The target is a DUF1871 family protein from Sphingomonadaceae, or possibly one domain of it, and the binder is a helical minibinder of 90 residues.

Target sequence: MTELDAIKMLLWKEWDPIGVNDDPNASGEYDAYAEQLYGMLSRGADDDELARHLSWCVTALIGLGADDAHSSSIARKAVAIHLCHARK

Starting binder: SSEEIERFLRELQEYERRVAEAIERGDEEALARLAREVIRVLDEIIERAPPEIAKMARRYRDNIERFPMMLDMFVLAARLVIKRLFRDLQ

Here is the predicted structure of the unmutated complex.
């Protein structure tokens, strides 16, 4: 599983701020957000930066109330995925 | 009505496809045209949909005007959120 695929699955399974992950036909709907996180991680962003970005996506793009604790939880998991896939 | 909301959702989904294609080929003129067309759909939603849906449509309409480079993200968000709000009202 690629790093990007793992991030896509994280956002679909656990982030899902709109509440659509009960519809298998919607499984790709967060892929654009996953690509943004992947790019940020590739440029060295830390979990605080990712969490702020996720909360911004929820409030500014989607227009819902942010859950900063949830954003932080997802961001930490995304960093963990990145560290597991990092080349050494 | 329910049928009007379902029509709006189908229109937004078609715009998602057209916006994605225009981005892929770098067609700035098509993107500008698509933004105006999406705004017209959102204006209809603002006028005809229940208040909760109309409020969100106004937010997406205003955001597209302010940040047209994010058109693809706002059209996607609009469809998903309006679909969820419509589902919750039933």
């Amino acid at each position: 599983m690629t790093e990007l695929d793992a991030i896509k699955m994280l956002l679909w399974k656990e982030w899902d701020p709109i509440g659509v992950n009960d519809d298998p036909n919607a499984s790709g709907e967060y892929d654009a957000y996953a690509e943004q996180l992947y790019g940020m991680l590739s440029r060295g962003a830390d979990d605080d930066e990712l969490a702020r970005h996720l909360s911004w996506c929820v409030t500014a793009l989607i227009g819902l109330g942010a859950d900063d604790a949830h954003s932080s939880s997802i961001a930490r998991k995304a960093v963990a995925i990145h560290l597991c896939h990092a080349r050494k | 009505s329910s049928e009007e909301i379902e029509r709006f959702l189908r229109e937004l989904q078609e715009y998602e496809r057209r916006v994605a294609e225009a981005i892929e080929r770098g067609d700035e003129e098509a993107l500008a045209r698509l933004a105006r067309e999406v705004i017209r759909v959102l204006d209809e939603i603002i006028e005809r949909a229940p208040p909760e849906i109309a409020k969100m449509a106004r937010r997406y309409r205003d955001n597209i005007e302010r940040f047209p480079m994010m058109l693809d993200m706002f059209v996607l968000a609009a469809r998903l959120v309006i679909k969820r709000l419509f589902r919750d009202l039933q």

The target's site comprises a loop bearing Ile18, Gly19 and Val20, a stretch containing Ala26, Glu29 and Tyr33, and a helical segment, Thr59 to Ile62, that runs into a loop at Gly63 and Leu64. Nothing here is measured; all structures and outcomes are computed. Each variant is built on, and compared with, the best design so far, called the template. The first template is the starting binder, which has no reliable placement on the target.

The first variant combines Glu16→Asp in helix 1 with Leu80→Met in helix 4, and no effect on affinity is expected. Both substitutions conserve chemical character. The binder still finds no definite position, and the template stays.

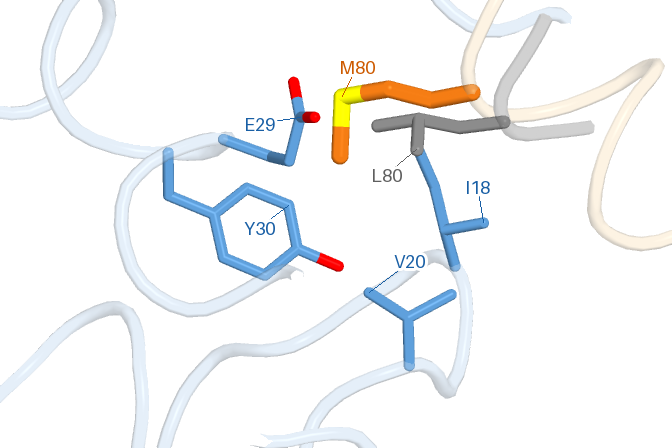
Leu80→Met near target Ile18, Val20, Glu29 and Tyr30, with the old side chain gray, the new one orange and target residues blue. Dashes in these pictures mark polar contacts in a single prediction; the text goes by what most predictions agree on, which may be fewer bonds.

Arg59→Glu in helix 3, with Phe74→Met in helix 4, is predicted to weaken binding. One reverses a charge and the other removes an aromatic ring, but with neither design reliably placed, contacts cannot explain the decline.

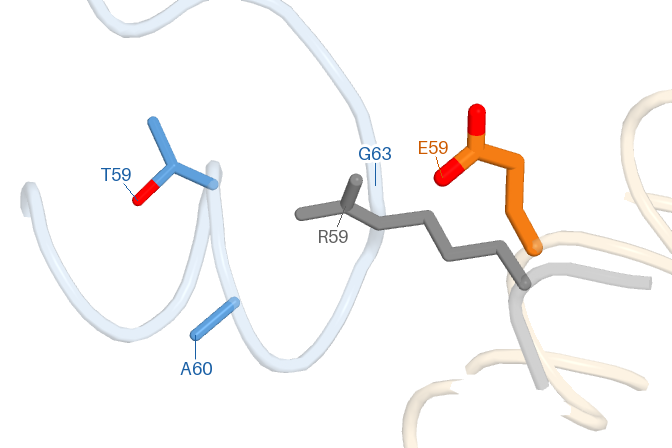
Arg59→Glu near target Thr59, Ala60 and Gly63.

In silico, Met56→Leu, Arg59→Phe, Phe74→Trp and Ala77→His together should raise affinity greatly. A defined interface now appears. Phe59 lies against the target from Ala60 to Gly63, Trp74 meets target Leu61, and Leu56 grazes Gly63 and Leu64. His77 forms hydrogen bonds to the target's Glu29 and Leu61 backbone. Aromatic rings plausibly suit this nonpolar segment, while histidine adds polar atoms for the groups beside it. No substitution can be credited separately, and all four enter the template.

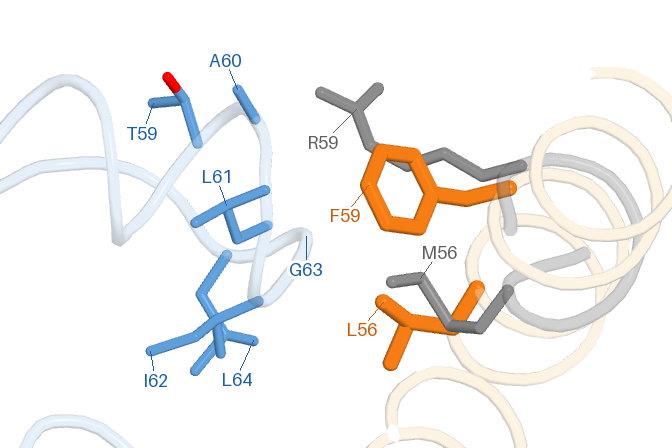
Arg59→Phe and Met56→Leu beside target Thr59 to Leu64.

The variant carrying Leu9→Ile in helix 1 and Arg84→Lys in helix 4 is modelled to bind more tightly than the template. Position 9 stays off the interface. Whereas Arg84 only brushes target Ile18, Lys84 rests against Ile18 and Gly19, perhaps because its unbranched chain fits the loop more closely. His77 also gains packing with target Leu61 and Ile62, while Leu80 leaves Val20. Both substitutions are kept.

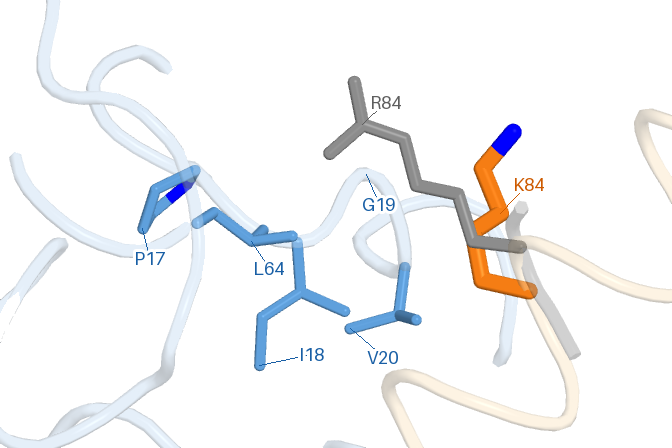
Arg84→Lys beside target Pro17 to Val20 and Leu64.

The set Phe59→Arg, Tyr60→Arg, Leu76→Ile and Lys84→Phe is likely a large setback for predicted affinity. In the template, Phe59 covers target Ala60 to Gly63, Tyr60 packs against Ile62 and hydrogen-bonds to its backbone, Leu76 touches Glu29, and Lys84 meets the Ile18 loop. The variant cannot be placed reliably, perhaps because two charged side chains replace rings facing a nonpolar surface.

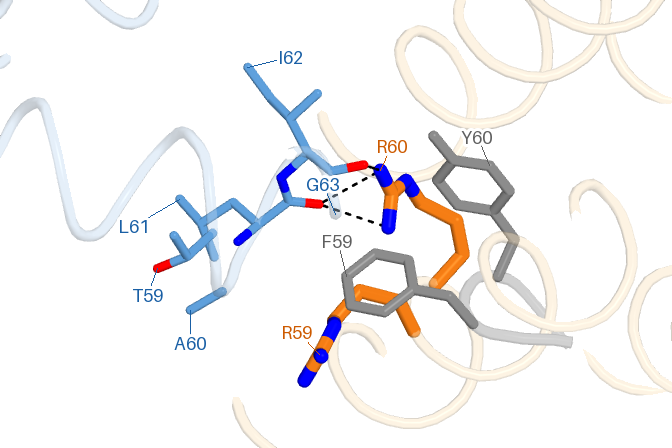
Phe59→Arg and Tyr60→Arg beside target Thr59 to Gly63.

Relative to the template, a variant with Phe59→His, His77→Ala and Lys84→Arg is computed to bind far worse. His59 hydrogen-bonds to the target's Ala60 backbone but gives up Leu61 and Ile62. Ala77 only skims those two residues and cannot make the histidine's hydrogen bonds, which in this template reach Tyr33 and the Leu61 backbone. Arg84 bonds to the backbone of Ile18 and Gly19, and binder Arg79 and Arg87 gain salt bridges to target Glu29 and Asp22. These new polar contacts apparently do not repay the losses.

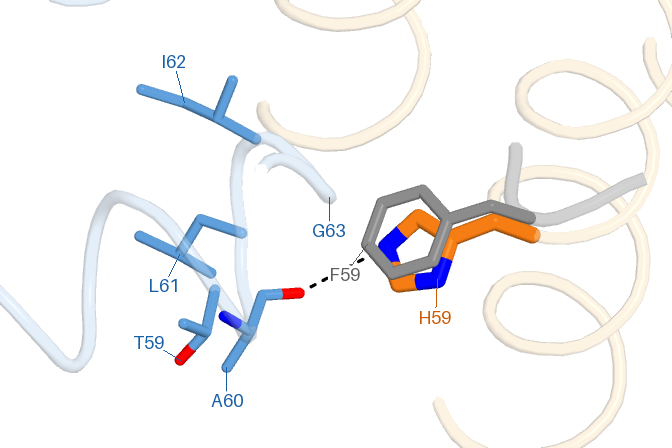
Phe59→His beside target Thr59 to Gly63.

The expected effect of Phe59→Lys, Asn63→Arg, Trp74→Tyr and His77→Ser on affinity is strongly detrimental. Binder Asn63 has no lasting target contact, but the other three original residues all touch target Leu61. Removing two rings and shrinking the third may strip away that shared packing, and no dependable binding position remains.

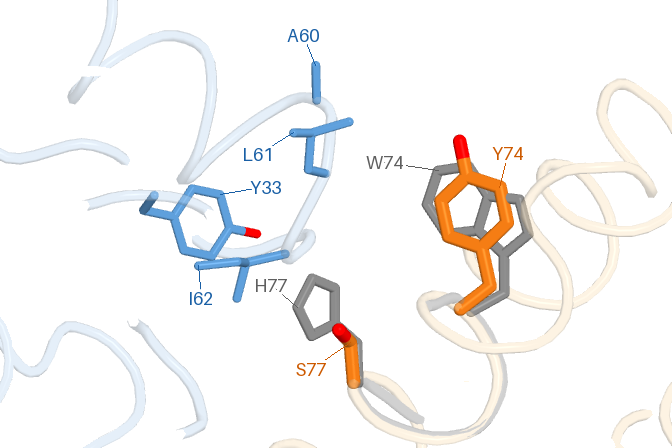
His77→Ser and Trp74→Tyr, overlaid on the template's pose, near target Tyr33 and Ala60 to Ile62.

Gln13→Glu, Met70→Tyr and Leu76→Lys are together predicted to improve binding. Position 13, in helix 1, remains out of contact, and loop position 70 loses a faint touch on target Leu61. In helix 4, Lys76 preserves the leucine's packing against target Glu29 and adds a salt bridge. Pairing opposite charges is a plausible source of the gain, though it is not isolated. All three join the template.

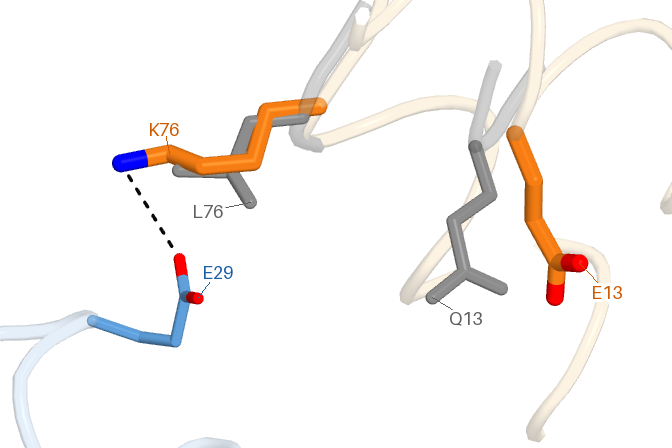
Leu76→Lys and Gln13→Glu, with target Glu29.

In silico, Glu16→Val with Ile45→Val should not appreciably alter affinity. These positions, in helices 1 and 2, do not engage the target before or after. The Lys76 salt bridge to target Glu29 disappears without evident cost, which cautions against giving it much weight. The template is unchanged.

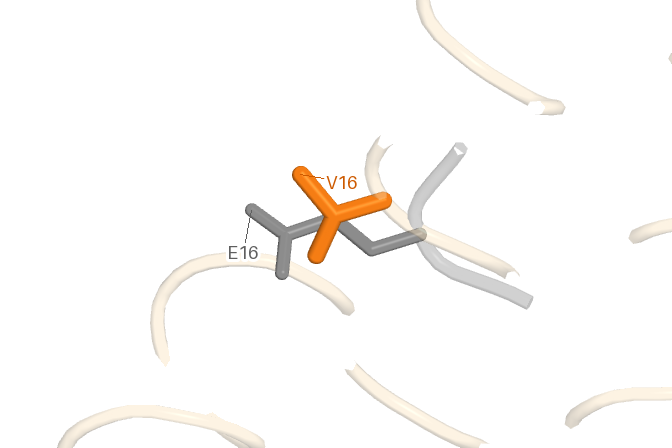
Glu16→Val, with no target residue near enough to show.

The variant with Phe59→Leu, Lys76→Arg, Leu80→Ile and Lys84→Arg is modelled to bind much less tightly than the template. Leu59 reaches only target Ala60 and Ile62, while Arg76 retains the salt bridge to Glu29. Position 80 keeps Ile18 but exchanges Glu29 for Val20, and position 84 trades packing on Gly19 for backbone hydrogen bonds. The binder shifts: Met73 and His77 lose target Leu61, although Asn63 bonds to its backbone and Leu56 and Tyr70 find new contacts. Hydrophobic character alone may be insufficient at position 59.

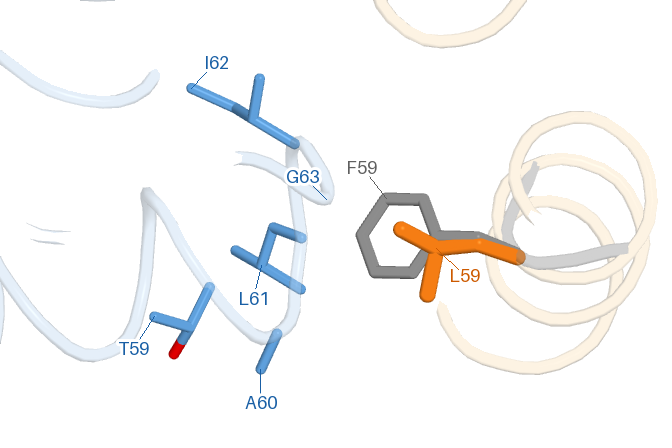
Phe59→Leu beside target Thr59 to Gly63, with the template overlaid on the new pose.

Glu16→Val and Ile45→Val, now joined by Lys83→Ala and Leu85→Met in helix 4, are likely an improvement in predicted affinity. None of these positions holds a steady contact with the target. His77 regains a hydrogen bond to target Glu29 but loses Leu61, and the Lys76 salt bridge again disappears. Since the first pair alone is neutral, the added pair probably matters, though the contacts do not show how. All four are carried forward.

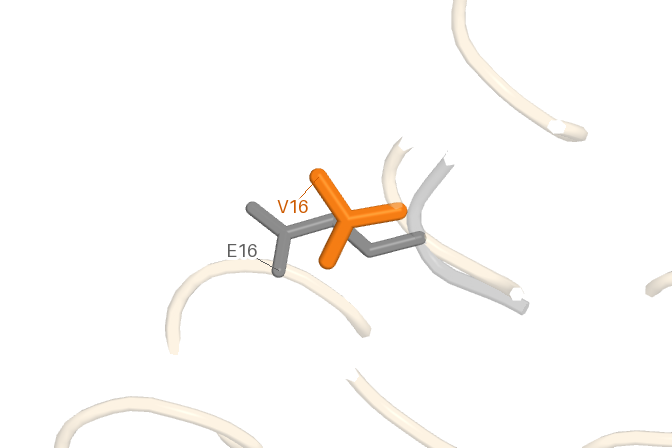
Glu16→Val, with no target residue within the close-up.

Against this template, Leu56→Ile, Tyr60→Arg, Lys84→Arg and Arg87→Met give a variant computed to bind far worse. Originally, Leu56 makes only glancing contact and Arg87 none that persists, whereas Tyr60 bonds to the target's Ile62 backbone and Lys84 lies along Ile18 to Val20. Changing the latter two is thus the likelier reason that the binder loses its defined position, despite retaining Phe59 and His77.

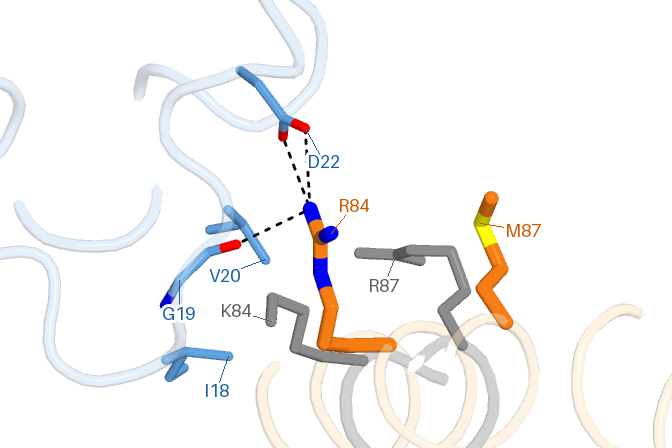
Lys84→Arg and Arg87→Met near target Ile18 to Val20 and Asp22.

For Phe59→Lys with His77→Ser, the predicted effect on affinity is severely detrimental, and the complex becomes uncertain. Phe59 spans target Ala60 to Gly63, while His77 bonds to Glu29 and Tyr33 and packs against Tyr33 and Ile62. A flexible, charged lysine and a short serine probably cannot fill these roles. The loss occurs with Trp74 intact, so that ring is not sufficient.

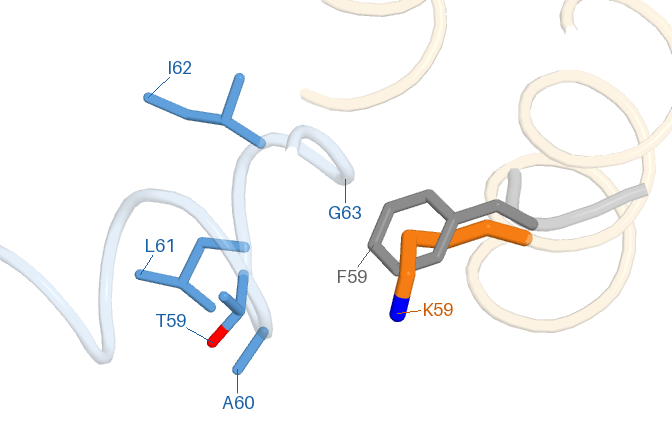
Phe59→Lys beside target Thr59 to Gly63.

Leu56→Ser, Phe59→Lys, Met73→Arg and Leu80→Tyr are predicted to weaken binding sharply. The first three put polar or charged groups where the template faces target Ala60 to Leu64, including Met73 against Leu61. The fourth enlarges the side chain touching Glu29. No reliable placement emerges, consistent with a need for nonpolar partners along that segment.

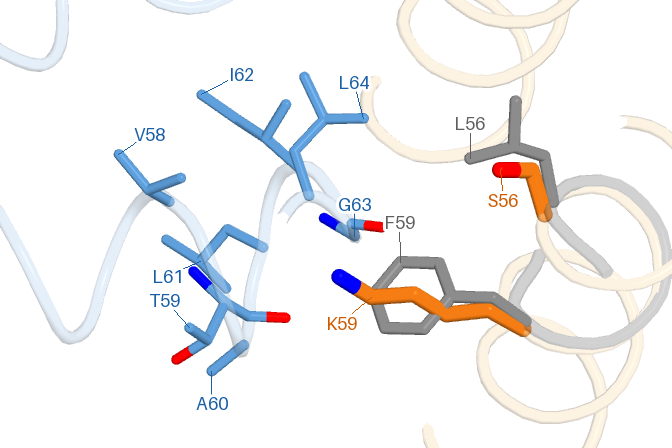
Phe59→Lys and Leu56→Ser, overlaid on the template's pose, beside target Val58 to Leu64.

In silico, Leu56→Glu, Phe59→Trp, Leu80→Arg and Arg87→Gln should lower affinity greatly, leaving the binder without a settled position. Tryptophan preserves aromatic character but may be too bulky for the phenylalanine's place. Charges also replace the leucines near target Leu64 and Glu29, so ring size cannot be blamed alone.

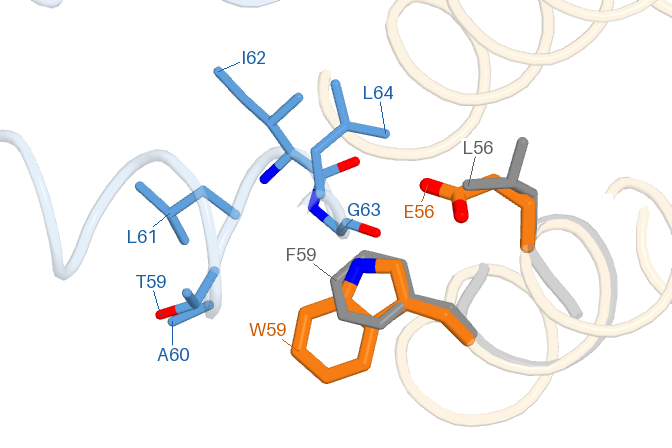
Phe59→Trp and Leu56→Glu, overlaid on the template's pose, beside target Thr59 to Leu64.

The variant bearing Phe59→Leu, Leu80→Phe and Val81→Glu is expected to bind far less tightly than the template, and its placement is unresolved. Besides removing the ring at 59 and adding bulk against target Glu29, it puts a carboxylate where Val81 nestles against target Ile18 and Leu64. Burying a charge among such side chains is generally costly.

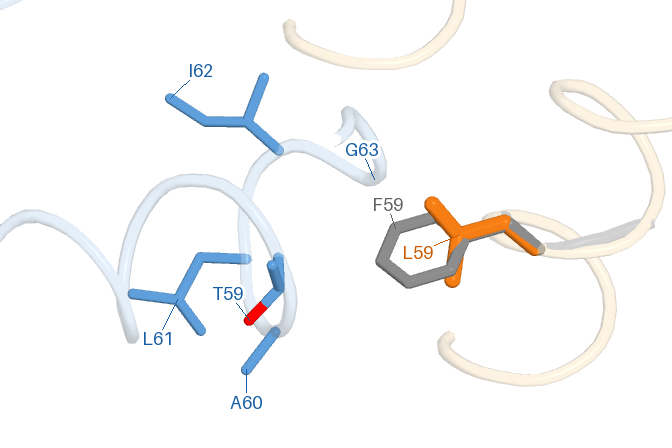
Phe59→Leu, overlaid on the template's pose, beside target Thr59 to Gly63.

Leu56→Tyr, Val75→Leu, His77→Ser and Lys84→Arg are likely a major setback for modelled affinity. Position 75 lies outside the template's interface and 56 at its edge, but His77 engages target Glu29, Tyr33 and Ile62, and Lys84 the Ile18 loop. The binder loses its defined position with Phe59 still present, suggesting that these helix 4 contacts matter as well.

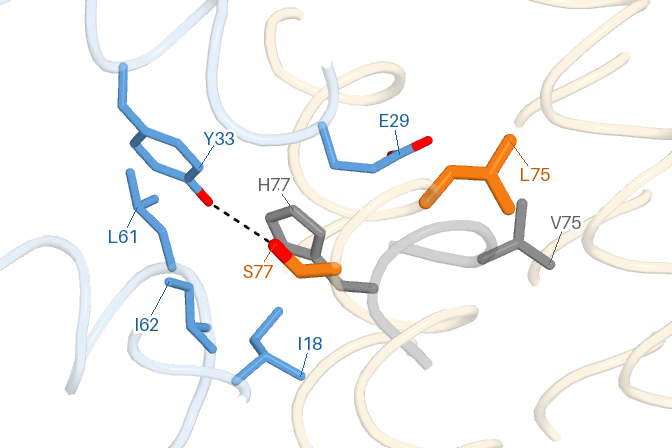
His77→Ser and Val75→Leu near target Ile18, Glu29, Tyr33, Leu61 and Ile62.

The best design overall is the template produced by Glu16→Val, Ile45→Val, Lys83→Ala and Leu85→Met, which includes all the substitutions kept earlier. It has a confidently modelled interface and is predicted to bind far better than the starting binder.

Final binder: SSEEIERFIRELEEYVRRVAEAIERGDEEALARLAREVIRVLDEVIERAPPEIAKLARFYRDNIERFPMYLDMWVKHARLVIAKMFRDLQ

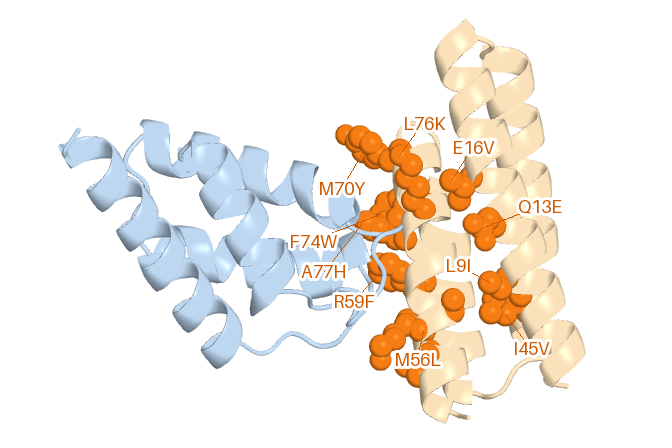
The final complex, with the target pale blue, the binder pale orange and side chains that differ from the start as orange spheres.

The predictions favor a binder that covers the target's Ala60 to Leu64 segment with aromatic and nonpolar side chains from helices 3 and 4. Phe59 spans most of it, Tyr60 hydrogen-bonds to the Ile62 backbone, and Met73 and Trp74 cover Leu61. At binder position 77 they favor histidine, which combines ring packing with hydrogen bonds to target Glu29 and Tyr33. Leu80 rests against Glu29, the small, nonpolar Val81 meets Ile18 and Leu64, and Lys84 follows the Ile18 to Val20 loop. Lysine at 76 suits the neighboring target glutamate, although its salt bridge appears dispensable.

The predictions disfavor replacing Phe59, shortening His77, placing arginine at 60 or 84, and bringing charges against the target's nonpolar residues. Because every substitution comes in company, these preferences are inferred from combinations, with the most repeated support for Phe59, His77 and Lys84.